The target was an EGF-like domain-containing protein from leotiomyceta, possibly a single domain of it.

Target sequence: MQLSIFTLALVAVSGTQAATHEAAACVSNRVSSPMGGTAWSVSYNWQTTYEVLADATECACNYYKARNKGSEWWNTCPDCTFDGTVCNSPEGHIGGDEMEYYCKELCGAQGSEAD

Starting nanobody binder, numbered sequentially like the target: AVQLQASGGGFVQPGGSLRLSCAASGFLSSSDIDGWFRQAPGKEREFVSAISGSDGSTYYADSVKGRFTISRDNSKNTVYLQMNSLRAEDTATYYCARIVVFGSRYRVPNVALAVWGQGTQVTVSS

Predicted complex (target, then binder):
Amino acid sequence: MQLSIFTLALVAVSGTQAATHEAAACVSNRVSSPMGGTAWSVSYNWQTTYEVLADATECACNYYKARNKGSEWWNTCPDCTFDGTVCNSPEGHIGGDEMEYYCKELCGAQGSEAD
Amino acid sequence: AVQLQASGGGFVQPGGSLRLSCAASGFLSSSDIDGWFRQAPGKEREFVSAISGSDGSTYYADSVKGRFTISRDNSKNTVYLQMNSLRAEDTATYYCARIVVFGSRYRVPNVALAVWGQGTQVTVSS
Repeated sequence: MQLSIFTLALVAVSGTQAATHEAAACVSNRVSSPMGGTAWSVSYNWQTTYEVLADATECACNYYKARNKGSEWWNTCPDCTFDGTVCNSPEGHIGGDEMEYYCKELCGAQGSEAD
Repeated sequence: AVQLQASGGGFVQPGGSLRLSCAASGFLSSSDIDGWFRQAPGKEREFVSAISGSDGSTYYADSVKGRFTISRDNSKNTVYLQMNSLRAEDTATYYCARIVVFGSRYRVPNVALAVWGQGTQVTVSS
């Protein structure tokens, strides 16, 4: 799906900075250094690993899907679907601040990560 | 929520073999990567092996290359680690993980997200 609404906001080229997301998870603030510096991690160009709290992610995904207040695109997430590991929104409804709130304040996680 | 259960650990003499299994239960989603990690007492958890779900590519730490073989049986939702020619240095708690890598659109470098299973103990001692 070409989300022309966000490309319209991209009129300023920086529209992706406050972007909504198509996937997010609740995490701990845990960082695992053993995954960095391997041939595998170099292939994926990453050094930071977060532990997914799958039950918290499901909890947050359900809260976001049930939200019916607010008029902004990221205020609700009618297409939020938990896949066993992450919360997905194919139409890009997930706001970083909203997901962080659900993960930390309602579902007991340490924070959130989004794509 | 996905749950991972590692099993197959035990006591073995140097030169011996063990096969570890990691079964997924509960909610099961597609994953690009499944991996094995290990942690010896007083040390950081370290990478052992990984297998990509999308194309079957396998990866190994230098310390286990040639001795360990990772495989996946999709019909059983199970990943295996065949460990041959075991050494005392392989003594550790072994953990399996499902790994999702969030891509470059918003992150450079990328970020890995891991779901960890319970560990299984491998002890190699004469």

All structures and binding effects described here were computed, and would need experiments to confirm them.

The first candidate, P109->I, replaced a proline in the binder's CDR3 loop that rested against target N45. In the computational screen, it was predicted to weaken binding greatly, and the starting sequence remained the working design. No reliable bound structure emerged. A branched isoleucine may have disturbed the shape of the loop.

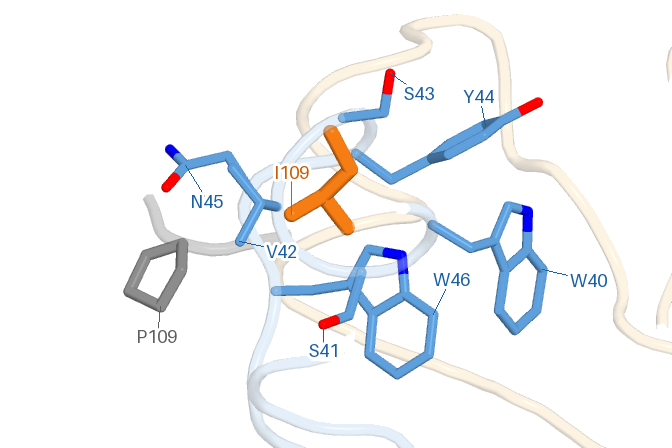
P109->I is overlaid on the earlier pose near target Y44, N45 and W46, with the old side chain gray, the new one orange and target residues blue. In every panel, a dashed line is a polar contact in that particular model; the text counts only contacts that most of the models share.

F27->K + S29->R + Y59->K changed two CDR1 residues that grazed target G84 and D83, respectively, and a CDR2 tyrosine that lay against target W40. The combination was likely a setback for binding and was dropped. Its placement on the target was uncertain, so the cost of adding positive charges could not be separated from that of removing aromatic rings.

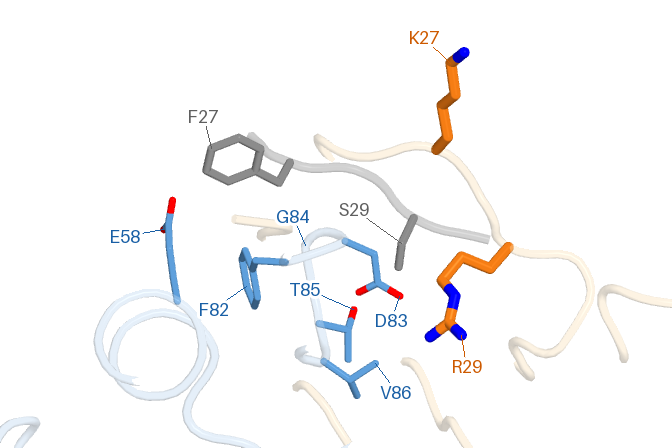
S29->R and F27->K are overlaid on the earlier pose near target F82, D83 and G84.

F102->I + A112->Y altered two CDR3 sites. Binder F102 touched target A23, A24, E113, A114 and D115, while binder A112 touched target W46 and T49 and formed backbone hydrogen bonds with T48 and Y50. The predicted outcome was little change in affinity, and neither mutation was kept. I102 met target A23, V86, A114 and D115, and Y112 retained T49 and the Y50 bond. Preserving a hydrophobic residue at 102 and part of the backbone pairing may have sufficed.

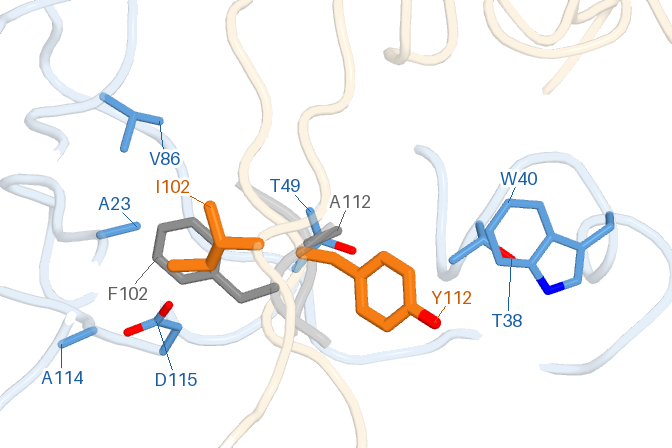
F102->I and A112->Y are shown with target A23, T49, V86, A114 and D115.

R98->Y replaced a CDR3 arginine that had no lasting contact with the target. Against the working design, the candidate was predicted to bind about equally well, and it was set aside. The tyrosine only brushed target T85, probably too lightly to help. Binder A1 lost its contacts with target A54, D55 and F82 at no apparent cost.

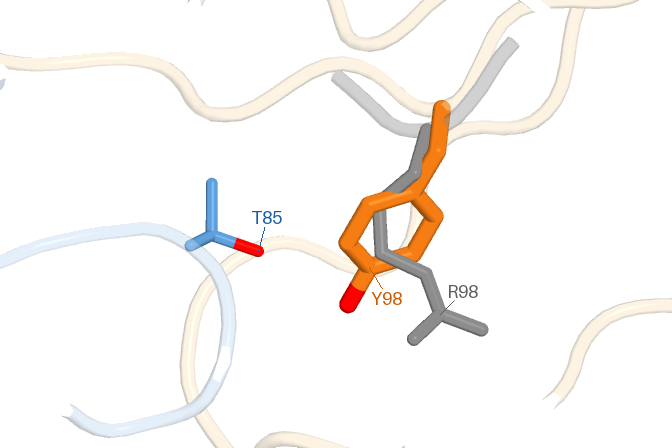
R98->Y is shown beside target T85.

L113->W enlarged a CDR3 leucine nestled against target Y50, V52 and E113. In the model, this seemed to hurt binding badly, so leucine stayed. The new contacts could not be established. Because both neighbors of the leucine were hydrogen-bonded to a target strand, the backbone probably had little freedom to make room for tryptophan.

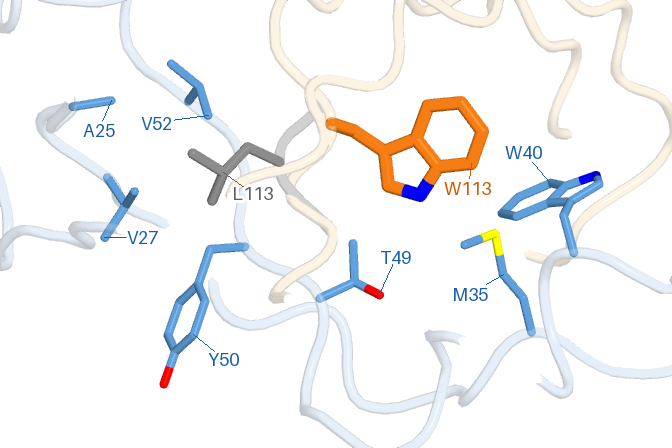
L113->W is shown among target A25, V27, Y50 and V52.

F102->H put a more polar ring in place of the CDR3 phenylalanine that touched target A23, A24 and E113 through D115. Predicted affinity turned out far lower, and the mutation was discarded. The complex could not be modelled dependably, but histidine may have been costly to bury against the target's alanines.

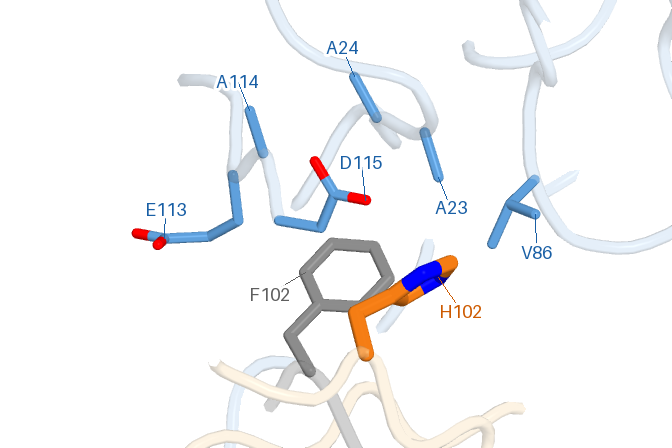
F102->H is overlaid on the earlier pose near target A23, A24, A114 and D115.

L28->T + G103->R changed a CDR1 leucine that skimmed target D83 and a CDR3 glycine with no stable partner. The screen predicted stronger binding, and this candidate became the working design. T28 formed a hydrogen bond to the backbone of target D83, and R103 leaned on target Y44, although binder R107 lost its salt bridge to target E113. Either the new hydroxyl or the long arginine side chain could have supplied the gain.

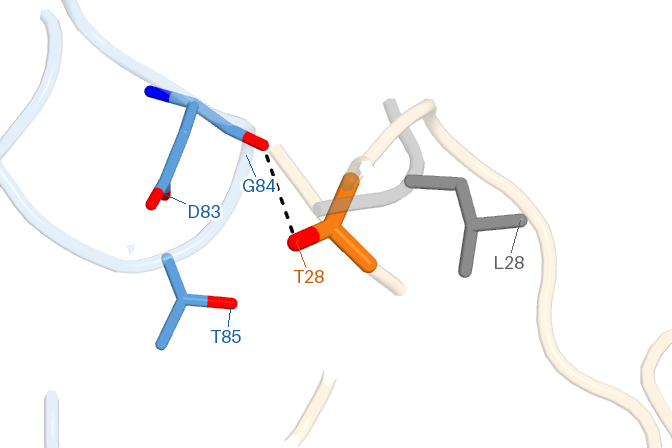
L28->T is shown with target D83, G84 and T85.

F102->Y + S104->Y + A112->H fell entirely within CDR3. Binder F102 covered the patch around target A23 and A114, S104 bonded to the backbone of target D115, and A112 touched target W46 and T49 while pairing with T48 and Y50. The set was likely a major setback for binding and was rejected. No credible pose was found. A polar group at 102 may again have been unwelcome, though the larger residues at 104 and 112 were also suspects.

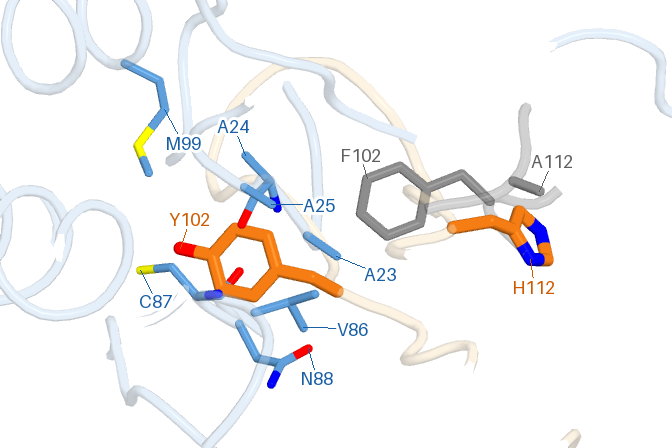
F102->Y and A112->H are overlaid on the earlier pose, with target A23, A24, A25 and V86 drawn.

T28->Q + R103->Y + N110->F replaced the CDR1 threonine bonded to target D83, the CDR3 arginine against target Y44, and a CDR3 asparagine bonded to the backbones of target Y44 and N45. The predicted outcome was a large loss of affinity, and the working design stood. Disrupted hydrogen bonding was plausible, but without a trustworthy structure no single mutation could be blamed.

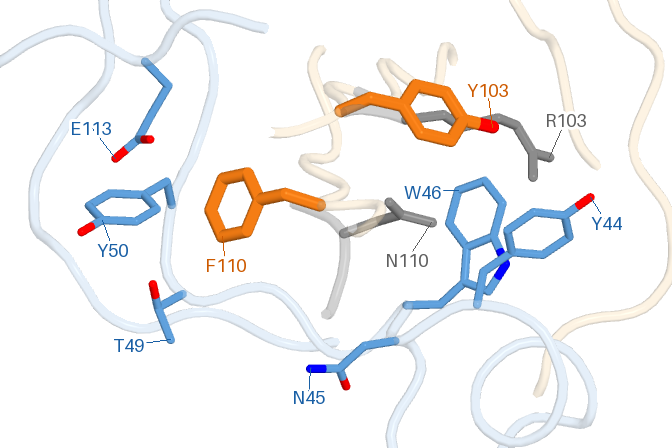
N110->F and R103->Y are shown with target Y44, N45 and W46.

V101->L + P109->Y + A114->I enlarged three CDR3 residues. Binder V101 touched target Y44, P109 touched target N45 and Q47, and binder A114 paired with the backbone of target Y50 and V52. Compared with the working design, predicted binding was essentially unchanged, and none was carried forward. Those contacts survived, while L101 added target W46 and I114 added target T49. Contacts elsewhere were both gained and lost. Position 109 thus appeared to accept tyrosine in this company, suggesting that the earlier trouble lay with isoleucine more than with the loss of proline.

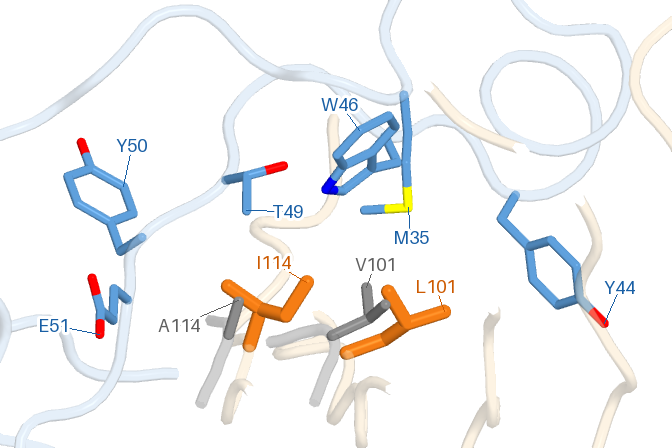
A114->I and V101->L are shown with target Y44, W46, T49 and Y50.

F102->L removed the CDR3 ring that lay across target A23, A24, V86 and E113 through D115. This seemed to help modelled binding, and leucine joined the working design. It touched a smaller patch, target A114 and D115. Elsewhere, binder S29 gained a hydrogen bond to target D83 and a few contacts disappeared, so the contacts did not clearly explain the gain. Together with the isoleucine, histidine and tyrosine candidates, the result suggested a preference for a nonpolar side chain, with leucine perhaps fitting most easily.

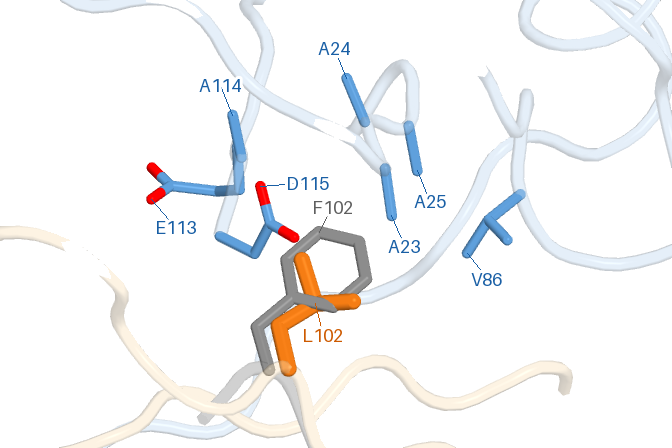
F102->L is shown with target A23, V86, A114 and D115.

I33->F + V111->I + A112->V added bulk at three hydrophobic sites. I33 in CDR1 touched target W40 and Y44; in CDR3, V111 touched target Y50, and A112 touched target W46 and T49 while bonding to the Y50 backbone. Computed affinity turned out higher, and all three were adopted. Those contacts persisted, with F33 also reaching target W46 and I111 reaching target E113. Binder Y59 gained a hydrogen bond to target Y44, while binder N110 lost its bonds to Y44 and N45. Fuller packing against the target's aromatic rings probably helped, though each mutation's share was unknown.

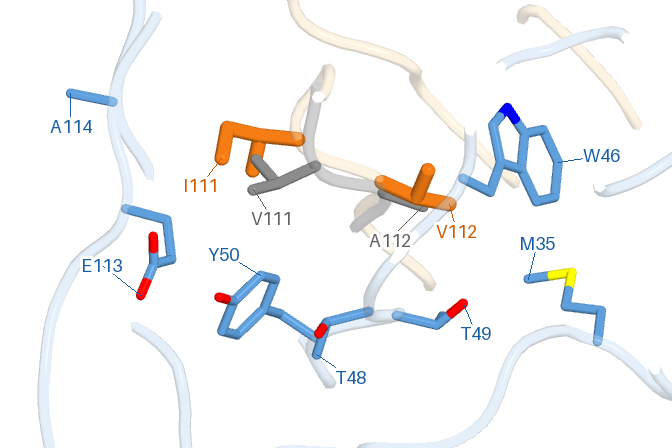
A112->V and V111->I are shown with target W46, T49, Y50 and E113.

T28->L + F33->I + I111->V restored three starting residues. Binder T28 had bonded to target D83, F33 had touched target W40, Y44 and W46, and I111 had touched target Y50 and E113. In the screen, the reversal was predicted to weaken binding sharply, and it was abandoned. L28 lost the D83 hydrogen bonds and I33 retained only W40, whereas V111 kept both partners. Binder S29 and Y59 also lost hydrogen bonds. The two CDR1 mutations were therefore the likelier causes.

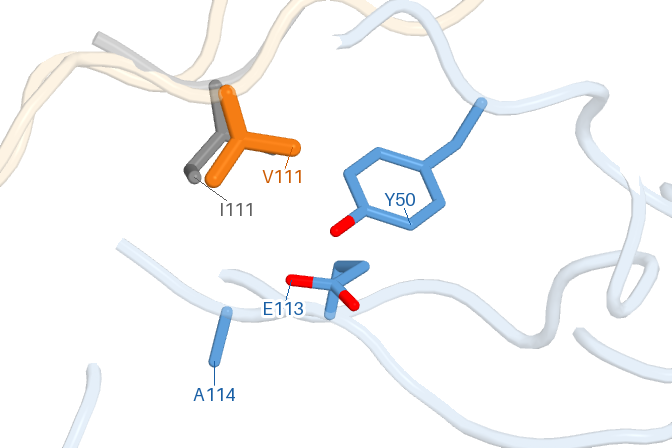
I111->V is shown with target Y50, E113 and A114.

T28->I + F33->Y + V112->L changed the binder threonine bonded to target D83, the ring among target W40, Y44 and W46, and the valine against target W46 and T49. This was likely a severe setback for binding, and nothing was retained. I28 scarcely reached D83, and both Y33 and L112 lost W46, although Y33 gained a hydrogen bond to Y44. Isoleucine is branched like threonine but lacks its hydroxyl, so the result was consistent with a role for that group, without isolating it.

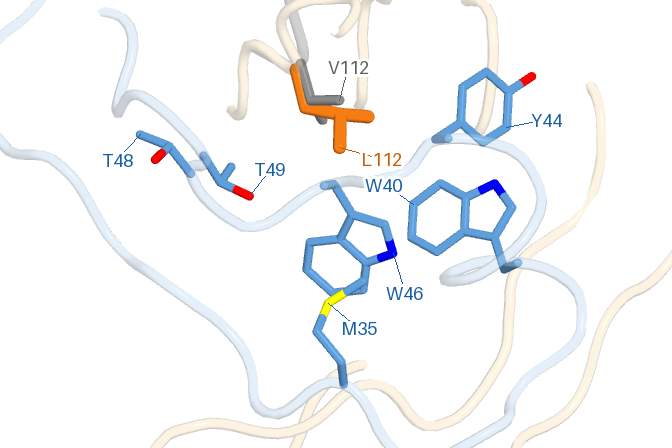
V112->L is shown with target W46, T48 and T49.

S29->K + Y59->R + Y106->I altered one residue in each binding loop. S29 bonded to target D83, Y59 touched target W40 and bonded to Y44, and Y106 touched target A19 and H21 and bonded to the T20 backbone. The predicted outcome was no appreciable change in affinity, so the working design was kept. K29 and R59 still touched D83 and W40, respectively, but lost the hydrogen bonds, and I106 made no lasting contact. Those interactions may have been dispensable, or offset by renewed bonds from binder N110 to target Y44 and N45.

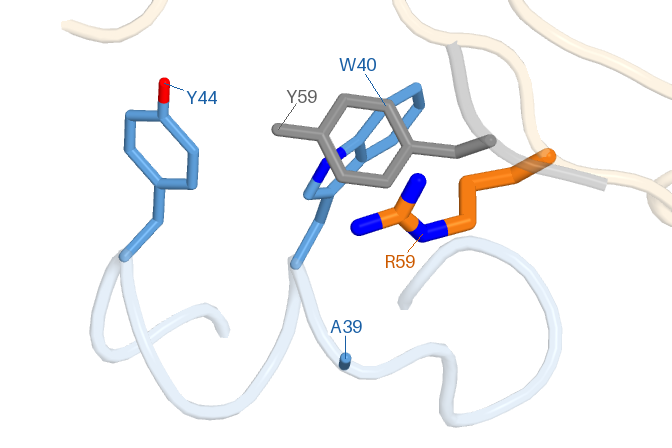
Y59->R is shown with target A39, W40 and Y44.

F33->Y + Y106->S + R107->S modified the CDR1 ring among target W40, Y44 and W46, the CDR3 tyrosine beside target A19 through H21, and an arginine by then lacking a steady partner. Against the working design, the candidate was predicted to be a comparable binder, and it was not adopted. Y33 lost W46 but hydrogen-bonded to Y44, perhaps replacing the bond that binder Y59 lost. Neither serine engaged the target, again suggesting that Y106 contributed little. Tolerance of Y33 here also pointed to T28->I or V112->L as the source of the earlier loss.

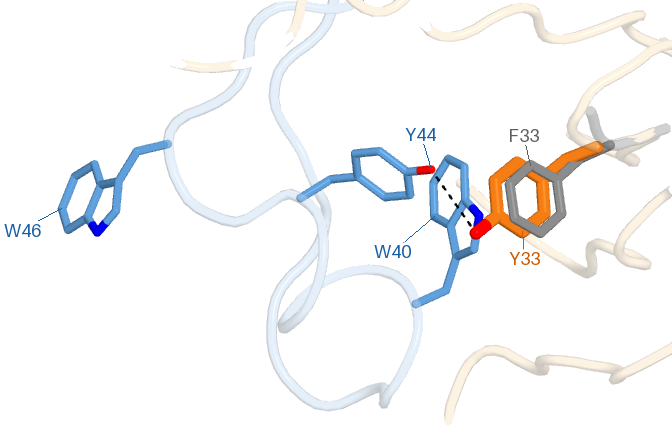
F33->Y is shown with target W40, Y44 and W46.

F33->L + R98->Y replaced the same CDR1 ring among the target's aromatic residues, along with a CDR3 arginine that grazed target T85. The pair seemed to hurt modelled binding greatly and was discarded. L33 kept target Y44 but lost W40 and W46, while Y98 remained marginal. Binder T28 and S29 each lost a hydrogen bond to target D83. Since R98->Y alone had been neutral in an earlier background, losing the ring at 33 was the more probable cause.

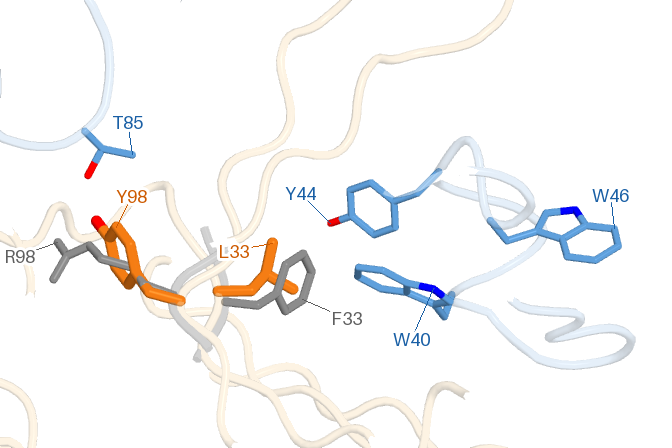
F33->L and R98->Y are shown with target W40, Y44, W46 and T85.

The best design overall carried L28->T + I33->F + F102->L + G103->R + V111->I + A112->V. It was predicted to bind far better than the starting nanobody, with a confidently modelled interface.

Final sequence: AVQLQASGGGFVQPGGSLRLSCAASGFTSSSDFDGWFRQAPGKEREFVSAISGSDGSTYYADSVKGRFTISRDNSKNTVYLQMNSLRAEDTATYYCARIVVLRSRYRVPNIVLAVWGQGTQVTVSS

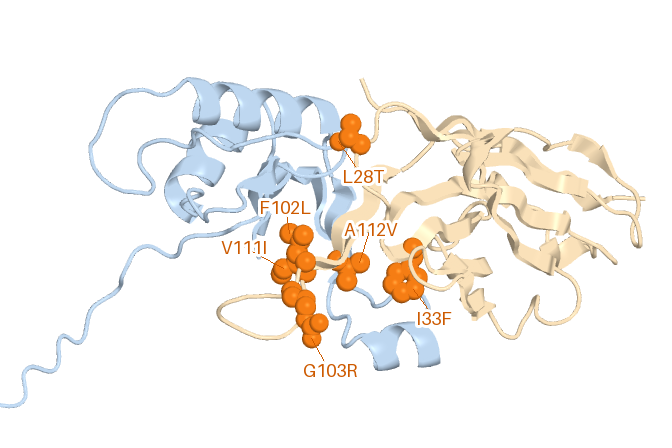
The final complex is shown with the target pale blue, the binder pale orange and the mutated side chains as orange spheres.

The predictions favored a binder whose CDR3 backbone, at positions 112 and 114, paired with target Y50 and V52. Moderate aliphatic side chains suited this stretch, as in binder I111, V112 and L113. Target W40, Y44 and W46 appeared best served by an aromatic ring at binder position 33, with phenylalanine reaching all three. Leucine at binder position 102, against target A114 and D115, was the only mutation to improve predicted binding on its own. Threonine at 28, bonded to the backbone of target D83, was favored jointly with arginine at 103, while binder positions 106 and 107 seemed tolerant of change.

The predictions argued most directly against histidine at binder position 102, isoleucine at 109 and tryptophan at 113. Less directly, through combined mutations, they argued against removing the hydroxyl at 28 or the aromatic ring at 33.